The target is a DinB family protein from an Armatimonadota bacterium.

Target sequence: MTLPLPACLYLVNSLDNTPAALTALLSPLPTNDPIWDTSPDPDRFPLREIVAHLADWEDVWRERLERTLIEDNPLIPRPDINQRAEKQGYADADPQESLAHFQERRVRLTTWLRSLPTDAWSRPARFDRMGDLTMDGLVALALAHDSYHVRQISEWLAAD

Starting binder sequence: MKLTPQEVVEAMGIMRIAFDTHNRGEVVDLLRQALPDLSKEDAERLYDELDPLFDKYGSDEGFEEFMREQGVDPSKFPRYRR

Modelled complex:
């Protein structure tokens, strides 16, 4: 059962909160601060790469949502997260450029999502190894993904 | 480490969703958030033991079969209904 339209639009409004949170947390940091490359957990991204990852995944979220809108119940592949990080050059990214790209892409995403007809929100897709979702569920996962990385950023900043 | 069948099913369910957007270290972190008694090393072992199972159990139907094999009734597990 798909969420009612007002709840879907509330999820979209919530997606706009992420750029504001990132700006508040990260705008005080000088670009050359060593904290961008420090990770308290070597198995998880440092701040530079977290922000590059968020910016990069805006393209992934948009492509998945567009395929779900256009195709009939498509099979969406699971990306190789580490291979993508290497190919996209997260370790060499400029964090201010990454933040700007994230903000620009997120505004375009939420503008587009608000334009969708009501029946778009129930369109299904199959996600390799994850199972079946509808558009509303995929948007909810994008928001949940934002939430994880905002917490991670907060933890990285507090550990400094 | 000794996990209950319910905890094993919960871990598999978390990984099933988290695999899509998170690397191994992030998934390990999410497992420890859900099962806070796990050390990092135990959560890493759990990840490595469960990961290969997704070839067989990585669909909605496969996850229900995994639950049954663990002795966990899928009808008791809240999930989004299609």
């Amino acid at each position: 059962m798909t969420l009612p339209l007002p709840a879907c639009l509330y999820l979209v409004n919530s997606l706009d909160n992420t750029p504001a949170a990132l700006t508040a947390l990260l705008s005080p940091l000088p670009t050359n601060d060593p904290i961008w490359d420090t990770s308290p957990d070597p198995d998880r991204f440092p701040l530079r790469e977290i922000v590059a990852h968020l910016a990069d995944w805006e393209d992934v979220w948009r492509e998945r949502l567009e395929r779900t809108l256009i195709e009939d119940n498509p099979l969406i592949p699971r990306p190789d997260i580490n291979q993508r990080a290497e190919k996209q050059g997260y370790a060499d990214a400029d964090p201010q450029e990454s933040l700007a790209h994230f903000q620009e892409r997120r505004v375009r995403l939420t503008t587009w999502l608000r334009s969708l007809p009501t029946d778009a929100w129930s369109r299904p897709a199959r996600f390799d190894r994850m199972g079946d979702l509808t558009m509303d569920g995929l948007v909810a996962l994008a928001l949940a993904h934002d939430s994880y990385h905002v917490r991670q950023i907060s933890e990285w900043l507090a550990a400094d | 480490m000794k996990l209950t069948p319910q905890e094993v099913v919960e871990a598999m369910g978390i990984m099933r969703i988290a695999f899509d957007t998170h690397n191994r270290g992030e998934v390990v972190d999410l497992l420890r958030q859900a099962l806070p008694d796990l050390s990092k090393e135990d959560a890493e072992r759990l990840y490595d033991e469960l990961d290969p199972l997704f070839d067989k159990y990585g669909s909605d139907e496969g996850f229900e079969e995994f639950m049954r094999e663990q002795g966990v009734d899928p009808s008791k597990f809240p999930r989004y209904r299609r």

All structures and binding effects described here are computed predictions, not laboratory measurements.

## Step 1: Thr21 to Ser

The variant with Thr21 to Ser, in helix 1, is predicted to bind more tightly than the starting design. Both residues rest against the target's Trp57, Trp61 and His145 and hydrogen-bond to His145 through their backbone. Serine adds a backbone hydrogen bond to target His53, perhaps because shedding a methyl group lets the helix settle closer. This variant becomes the incumbent, the design on which further substitutions are made.

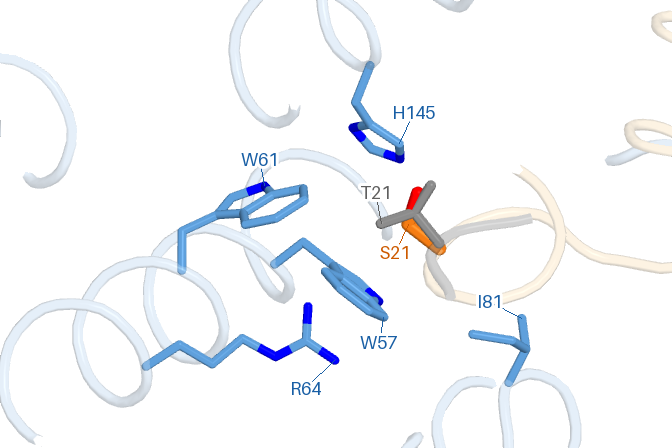
Thr21 to Ser, with the old side chain gray, the new one orange, and target Trp57, Trp61, Arg64, Ile81 and His145 blue. Each close-up shows one of several predicted models, with close polar atoms joined by dashes; the text follows the consensus of the predictions, so the two can differ.

## Step 2: His22 to Ser, Asp29 to Leu

For predicted binding, pairing His22 to Ser in a loop with Asp29 to Leu in helix 2 is very harmful. Serine gives up histidine's packing against target His145 and Tyr148. Leucine cannot replace aspartate's salt bridges to target Arg44 and Arg151 or its hydrogen bond to Tyr148. Either loss could be responsible, and the incumbent stays.

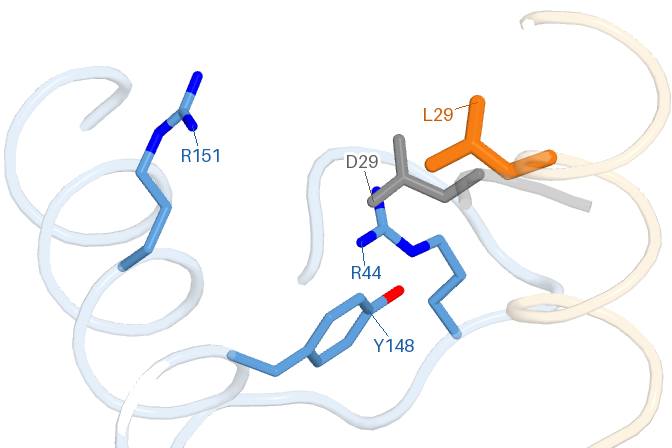
Asp29 to Leu beside target Arg44, Tyr148 and Arg151.

## Step 3: Ile17 to Leu, Gly58 to Tyr

If the binder takes Ile17 to Leu in helix 1 and Gly58 to Tyr in helix 3, the complex is expected to form far less readily. Leucine keeps isoleucine's contacts with target Met130 and Leu141. Tyrosine lies against target Arg129 but loses glycine's backbone hydrogen bond to it, and binder Asp60 loses its bond to target Asp132. Bulk at position 58 may disturb the fit, though the pair cannot isolate this. Both are dropped.

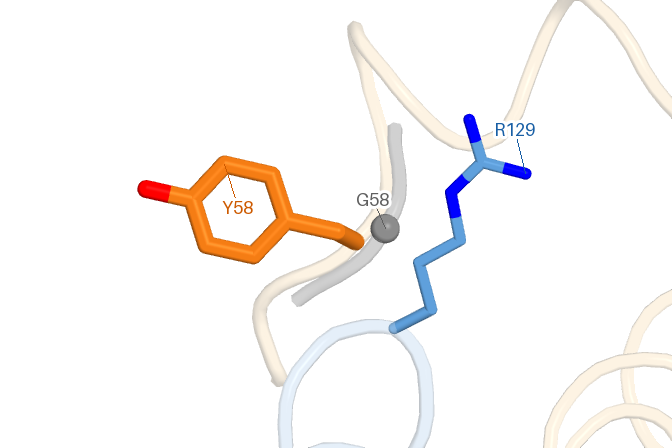
Gly58 to Tyr beside target Arg129.

## Step 4: Arg16 to Glu

The model says Arg16 to Glu, in helix 1, weakens the interface. Arginine hydrogen-bonds to the backbone of target Met130, whereas glutamate only grazes Arg129 and Met130, probably because it is shorter and cannot donate that bond. The hydrogen bond from binder Asp60 to target Asp132 also disappears. Arg16 stays.

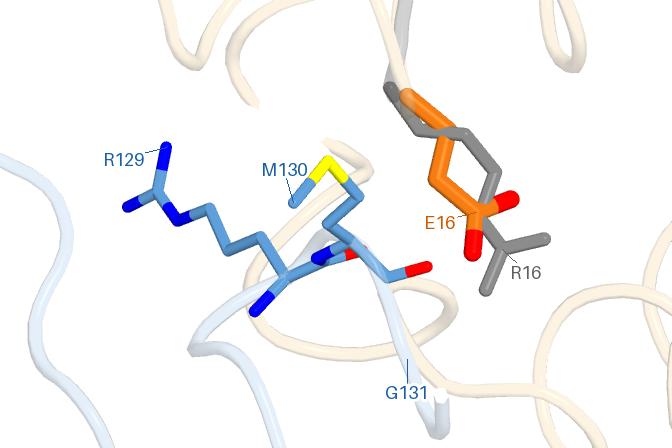
Arg16 to Glu near target Arg129, Met130 and Gly131.

## Step 5: Phe54 to Trp

Swap Phe54 to Trp in helix 3, and predicted binding ends up much like the incumbent's. The larger ring turns a glancing contact with target Arg129 into real packing, but binder Asp55 loses its salt bridge to the same arginine. Gain and loss may cancel, and the substitution is not kept.

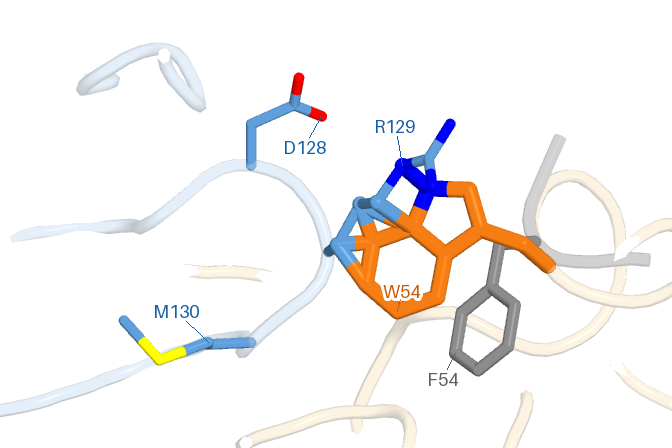
Phe54 to Trp near target Asp128, Arg129 and Met130.

## Step 6: Phe19 to Leu, Glu26 to Gln

The variant with Phe19 to Leu in helix 1 and Glu26 to Gln in helix 2 is expected to bind far less tightly. Leucine still touches target Arg78, but loses the backbone hydrogen bond to it and the contact with Arg129. Glutamine keeps glutamate's packing against target Arg44 and Tyr148, yet offers the arginine no negative charge. Both changes may contribute, and neither is kept.

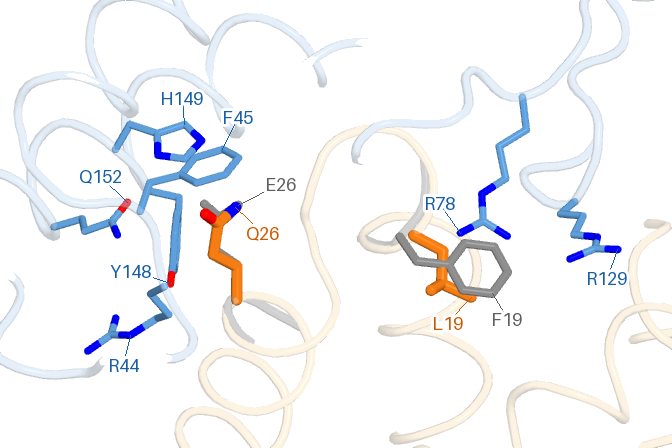
Phe19 to Leu and Glu26 to Gln, with target residues including Arg44, Arg78, Arg129 and Tyr148.

## Step 7: Ser21 to Val, His22 to Thr

Together, Ser21 to Val and His22 to Thr do great harm to computed binding. Valine keeps serine's aromatic neighbours but lacks the backbone hydrogen bond to target His53, as did the similarly branched Thr21. Thr22 merely brushes target Ile81, giving up histidine's packing against His145 and Tyr148. The incumbent stands.

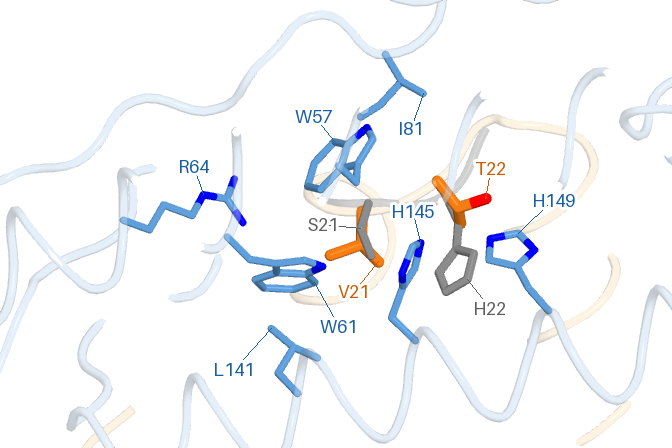
Ser21 to Val and His22 to Thr, with target residues including Trp57, Trp61, Ile81 and His145.

## Step 8: Glu26 to Phe, Asp29 to Lys

If helix 2 receives Glu26 to Phe and Asp29 to Lys, the complex is predicted to form much less readily. The variant cannot be placed reliably on the target, so its contacts are unknown. Removing two acids and adding a positive charge near target Arg44 and Arg151 plausibly turns attraction into repulsion. The pair is discarded.

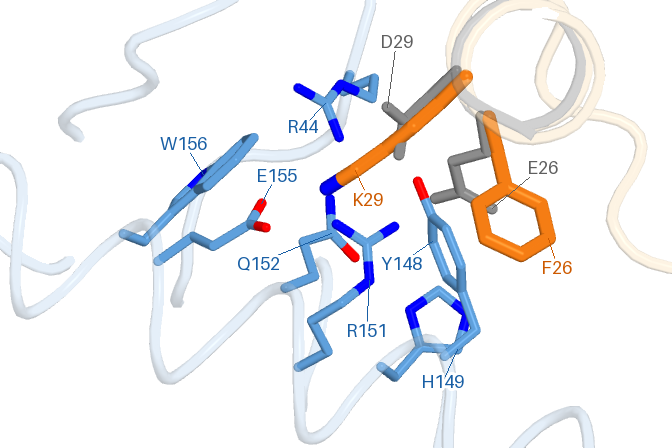
Glu26 to Phe and Asp29 to Lys laid onto the incumbent's pose, near target Arg44, Tyr148 and Arg151.

## Step 9: Ser21 to Ala, Gly25 to Ser

In the model, Ser21 to Ala with Gly25 to Ser in helix 2 weakens the interface. Ser25 hydrogen-bonds to the backbone of target Asp43, which glycine scarcely reaches. However, Ala21 lacks the backbone bond to target His53, and binder Glu26 no longer rests on target Arg44. These losses may outweigh the new bond, and the incumbent holds.

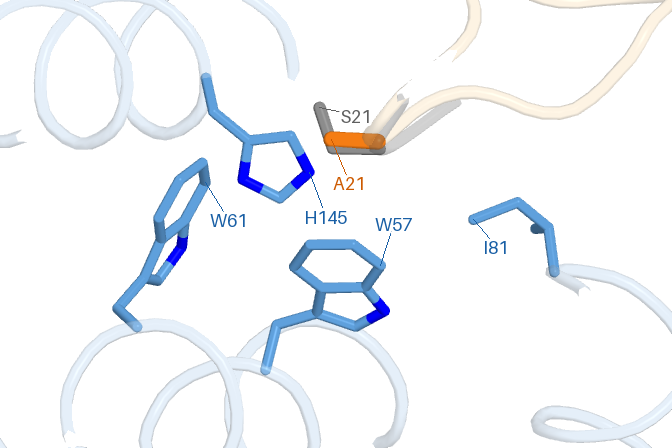
Ser21 to Ala among target Trp57, Trp61, Ile81 and His145.

## Step 10: Leu30 to Ser

Change Leu30 to Ser in helix 2, and the design is expected to bind about as well as the incumbent. The smaller side chain loses most of its contact with target Tyr148. New hydrogen bonds elsewhere, including binder His22 to target His149 and binder Glu26 to target Gln152, may compensate. Leu30 is retained.

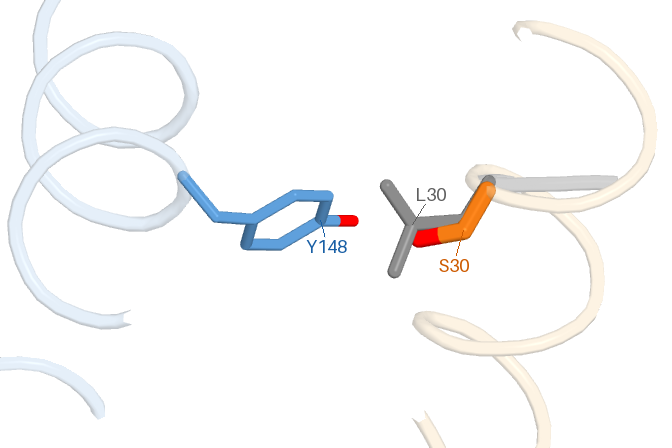
Leu30 to Ser beside target Tyr148.

## Step 11: Glu26 to Leu, Glu44 to Gln

The variant combining Glu26 to Leu with Glu44 to Gln, the latter in helix 3, is predicted to bind far less tightly. No trustworthy arrangement of the complex emerges, so contacts cannot explain the result. Neutralizing Glu44 ought to ease its repulsion from target Asp43, which casts suspicion, without proof, on losing the acid at position 26. Neither substitution is kept.

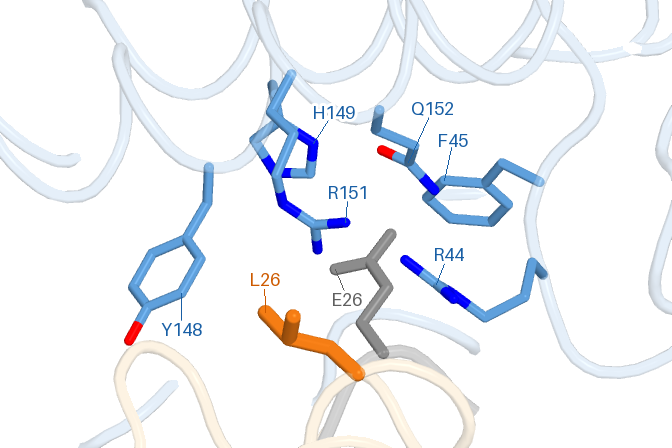
Glu26 to Leu, with target residues including Arg44, Tyr148 and Gln152.

## Step 12: Glu26 to Asp, Glu44 to Arg

For predicted binding, Glu26 to Asp with Glu44 to Arg is beneficial. Where Glu26 simply rests against the target, the shorter Asp26 forms a salt bridge with target Arg44, a hydrogen bond to Gln152 and a backbone hydrogen bond to Tyr148. The binder's own new Arg44 replaces a like-charge encounter with salt bridges to target Asp41 and Asp43. Target Asp43 also gains binder Arg24 as a partner while losing Lys40. Better charge pairing is the likely cause, though neither substitution can be credited alone. Both enter the new incumbent, alongside Ser21.

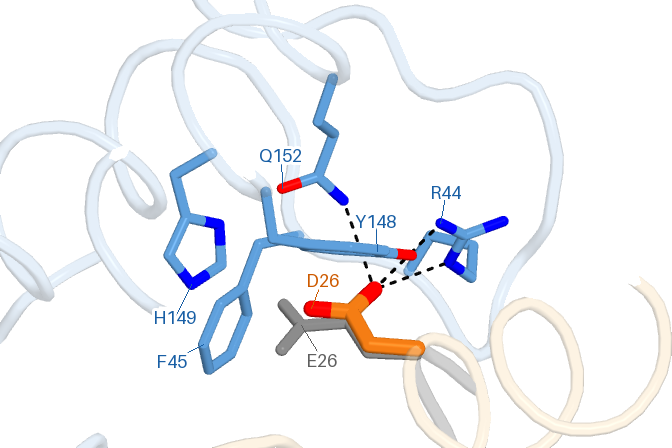
Glu26 to Asp near target Arg44, Phe45, Tyr148, His149 and Gln152.

## Step 13: Arg81 to Gln

If the binder undergoes Arg81 to Gln in its terminal loop, the complex is expected to form about as readily. Arginine only skims target Met1 and Thr134, and glutamine makes no lasting contact, so there seems little to lose. The incumbent is unchanged.

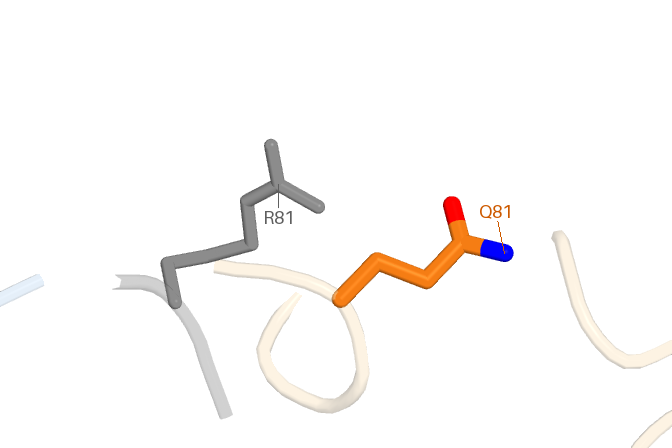
Arg81 to Gln, with the old binder laid onto the new pose and no target residue close enough to draw.

## Step 14: Tyr80 to Phe

The model says Tyr80 to Phe, in the same loop, leaves the interface about as strong. Tyrosine lies against target Leu133, Thr134 and Gly137 and hydrogen-bonds to Thr134, Asp136 and Gly137. Phenylalanine, lacking the hydroxyl, keeps only Leu133 of these but gains a backbone hydrogen bond with target Met1. Binder Arg81 also settles against target Asp132 and Thr134, so the loop may adjust to compensate. Tyr80 stays.

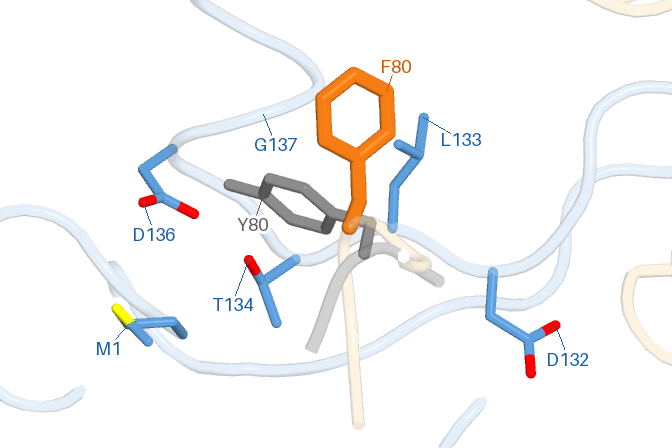
Tyr80 to Phe near target Met1, Asp132, Leu133, Thr134, Asp136 and Gly137.

## Step 15: Arg16 to Gly, Gly58 to Leu

Swap Arg16 to Gly and Gly58 to Leu, and the predicted result is a much weaker binder. Gly16 has no side chain to bond to the backbone of target Met130. Leu58 trades glycine's faint contacts with target Arg129 through Gly131 for a faint one with Asp128, and binder Asp60 loses hold of target Gly131 and Asp132. The grip on this stretch seems to loosen, and both substitutions are dropped.

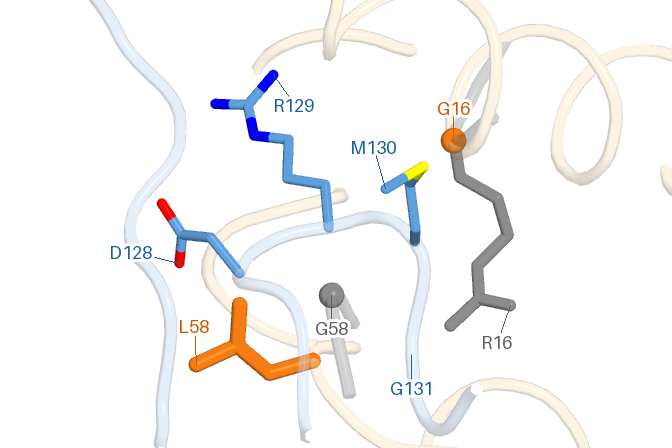
Arg16 to Gly and Gly58 to Leu beside target Asp128, Arg129, Met130 and Gly131.

## Step 16: Asp60 to Tyr

The variant with Asp60 to Tyr, in helix 4, is expected to bind less tightly than the incumbent. Aspartate sits near the like charge of target Asp132, but it also hydrogen-bonds to that residue's backbone and touches Gly131. Tyrosine makes no stable contact, suggesting that those interactions are worth more than the repulsion costs. Asp60 stays.

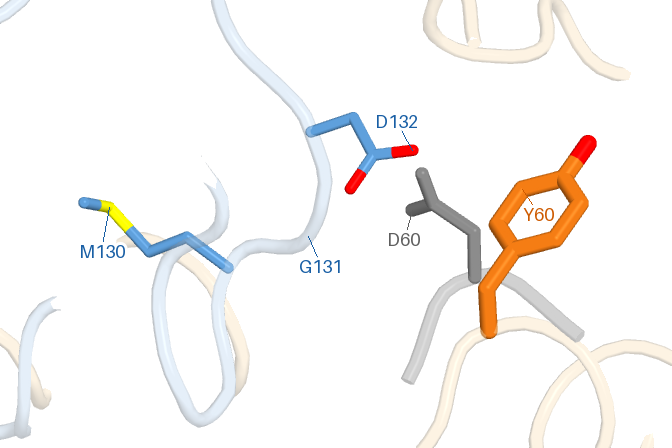
Asp60 to Tyr near target Met130, Gly131 and Asp132.

## What the target wants

The best design carries Thr21 to Ser, Glu26 to Asp and Glu44 to Arg. It is predicted to bind far better than the starting design, with a confidently modelled interface.

Final binder sequence: MKLTPQEVVEAMGIMRIAFDSHNRGDVVDLLRQALPDLSKEDARRLYDELDPLFDKYGSDEGFEEFMREQGVDPSKFPRYRR

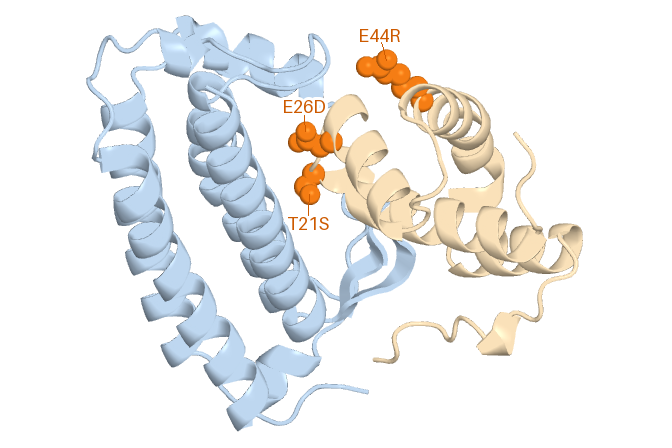
The final complex, with the target pale blue, the binder pale orange and side chains that differ from the start as orange spheres.

The predictions favor a small serine at binder position 21, against target Trp57, Trp61 and His145. They also favor matched charges: aspartates at 26 and 29 facing the target's Arg44, Tyr148 and Arg151 patch, and arginine at binder position 44 facing target Asp41 and Asp43. Binder Arg16 and Asp60 appear to secure the target's Met130 to Asp132 strand by hydrogen-bonding to its backbone.

The predictions discourage removing the acids at binder positions 26 and 29, replacing the rings of Phe19 and His22, or adding bulk at Gly58, although evidence at these positions and at 44 comes only from paired substitutions. Binder positions 30, 54, 80 and 81 each tolerate the one substitution tried, with no clear predicted gain.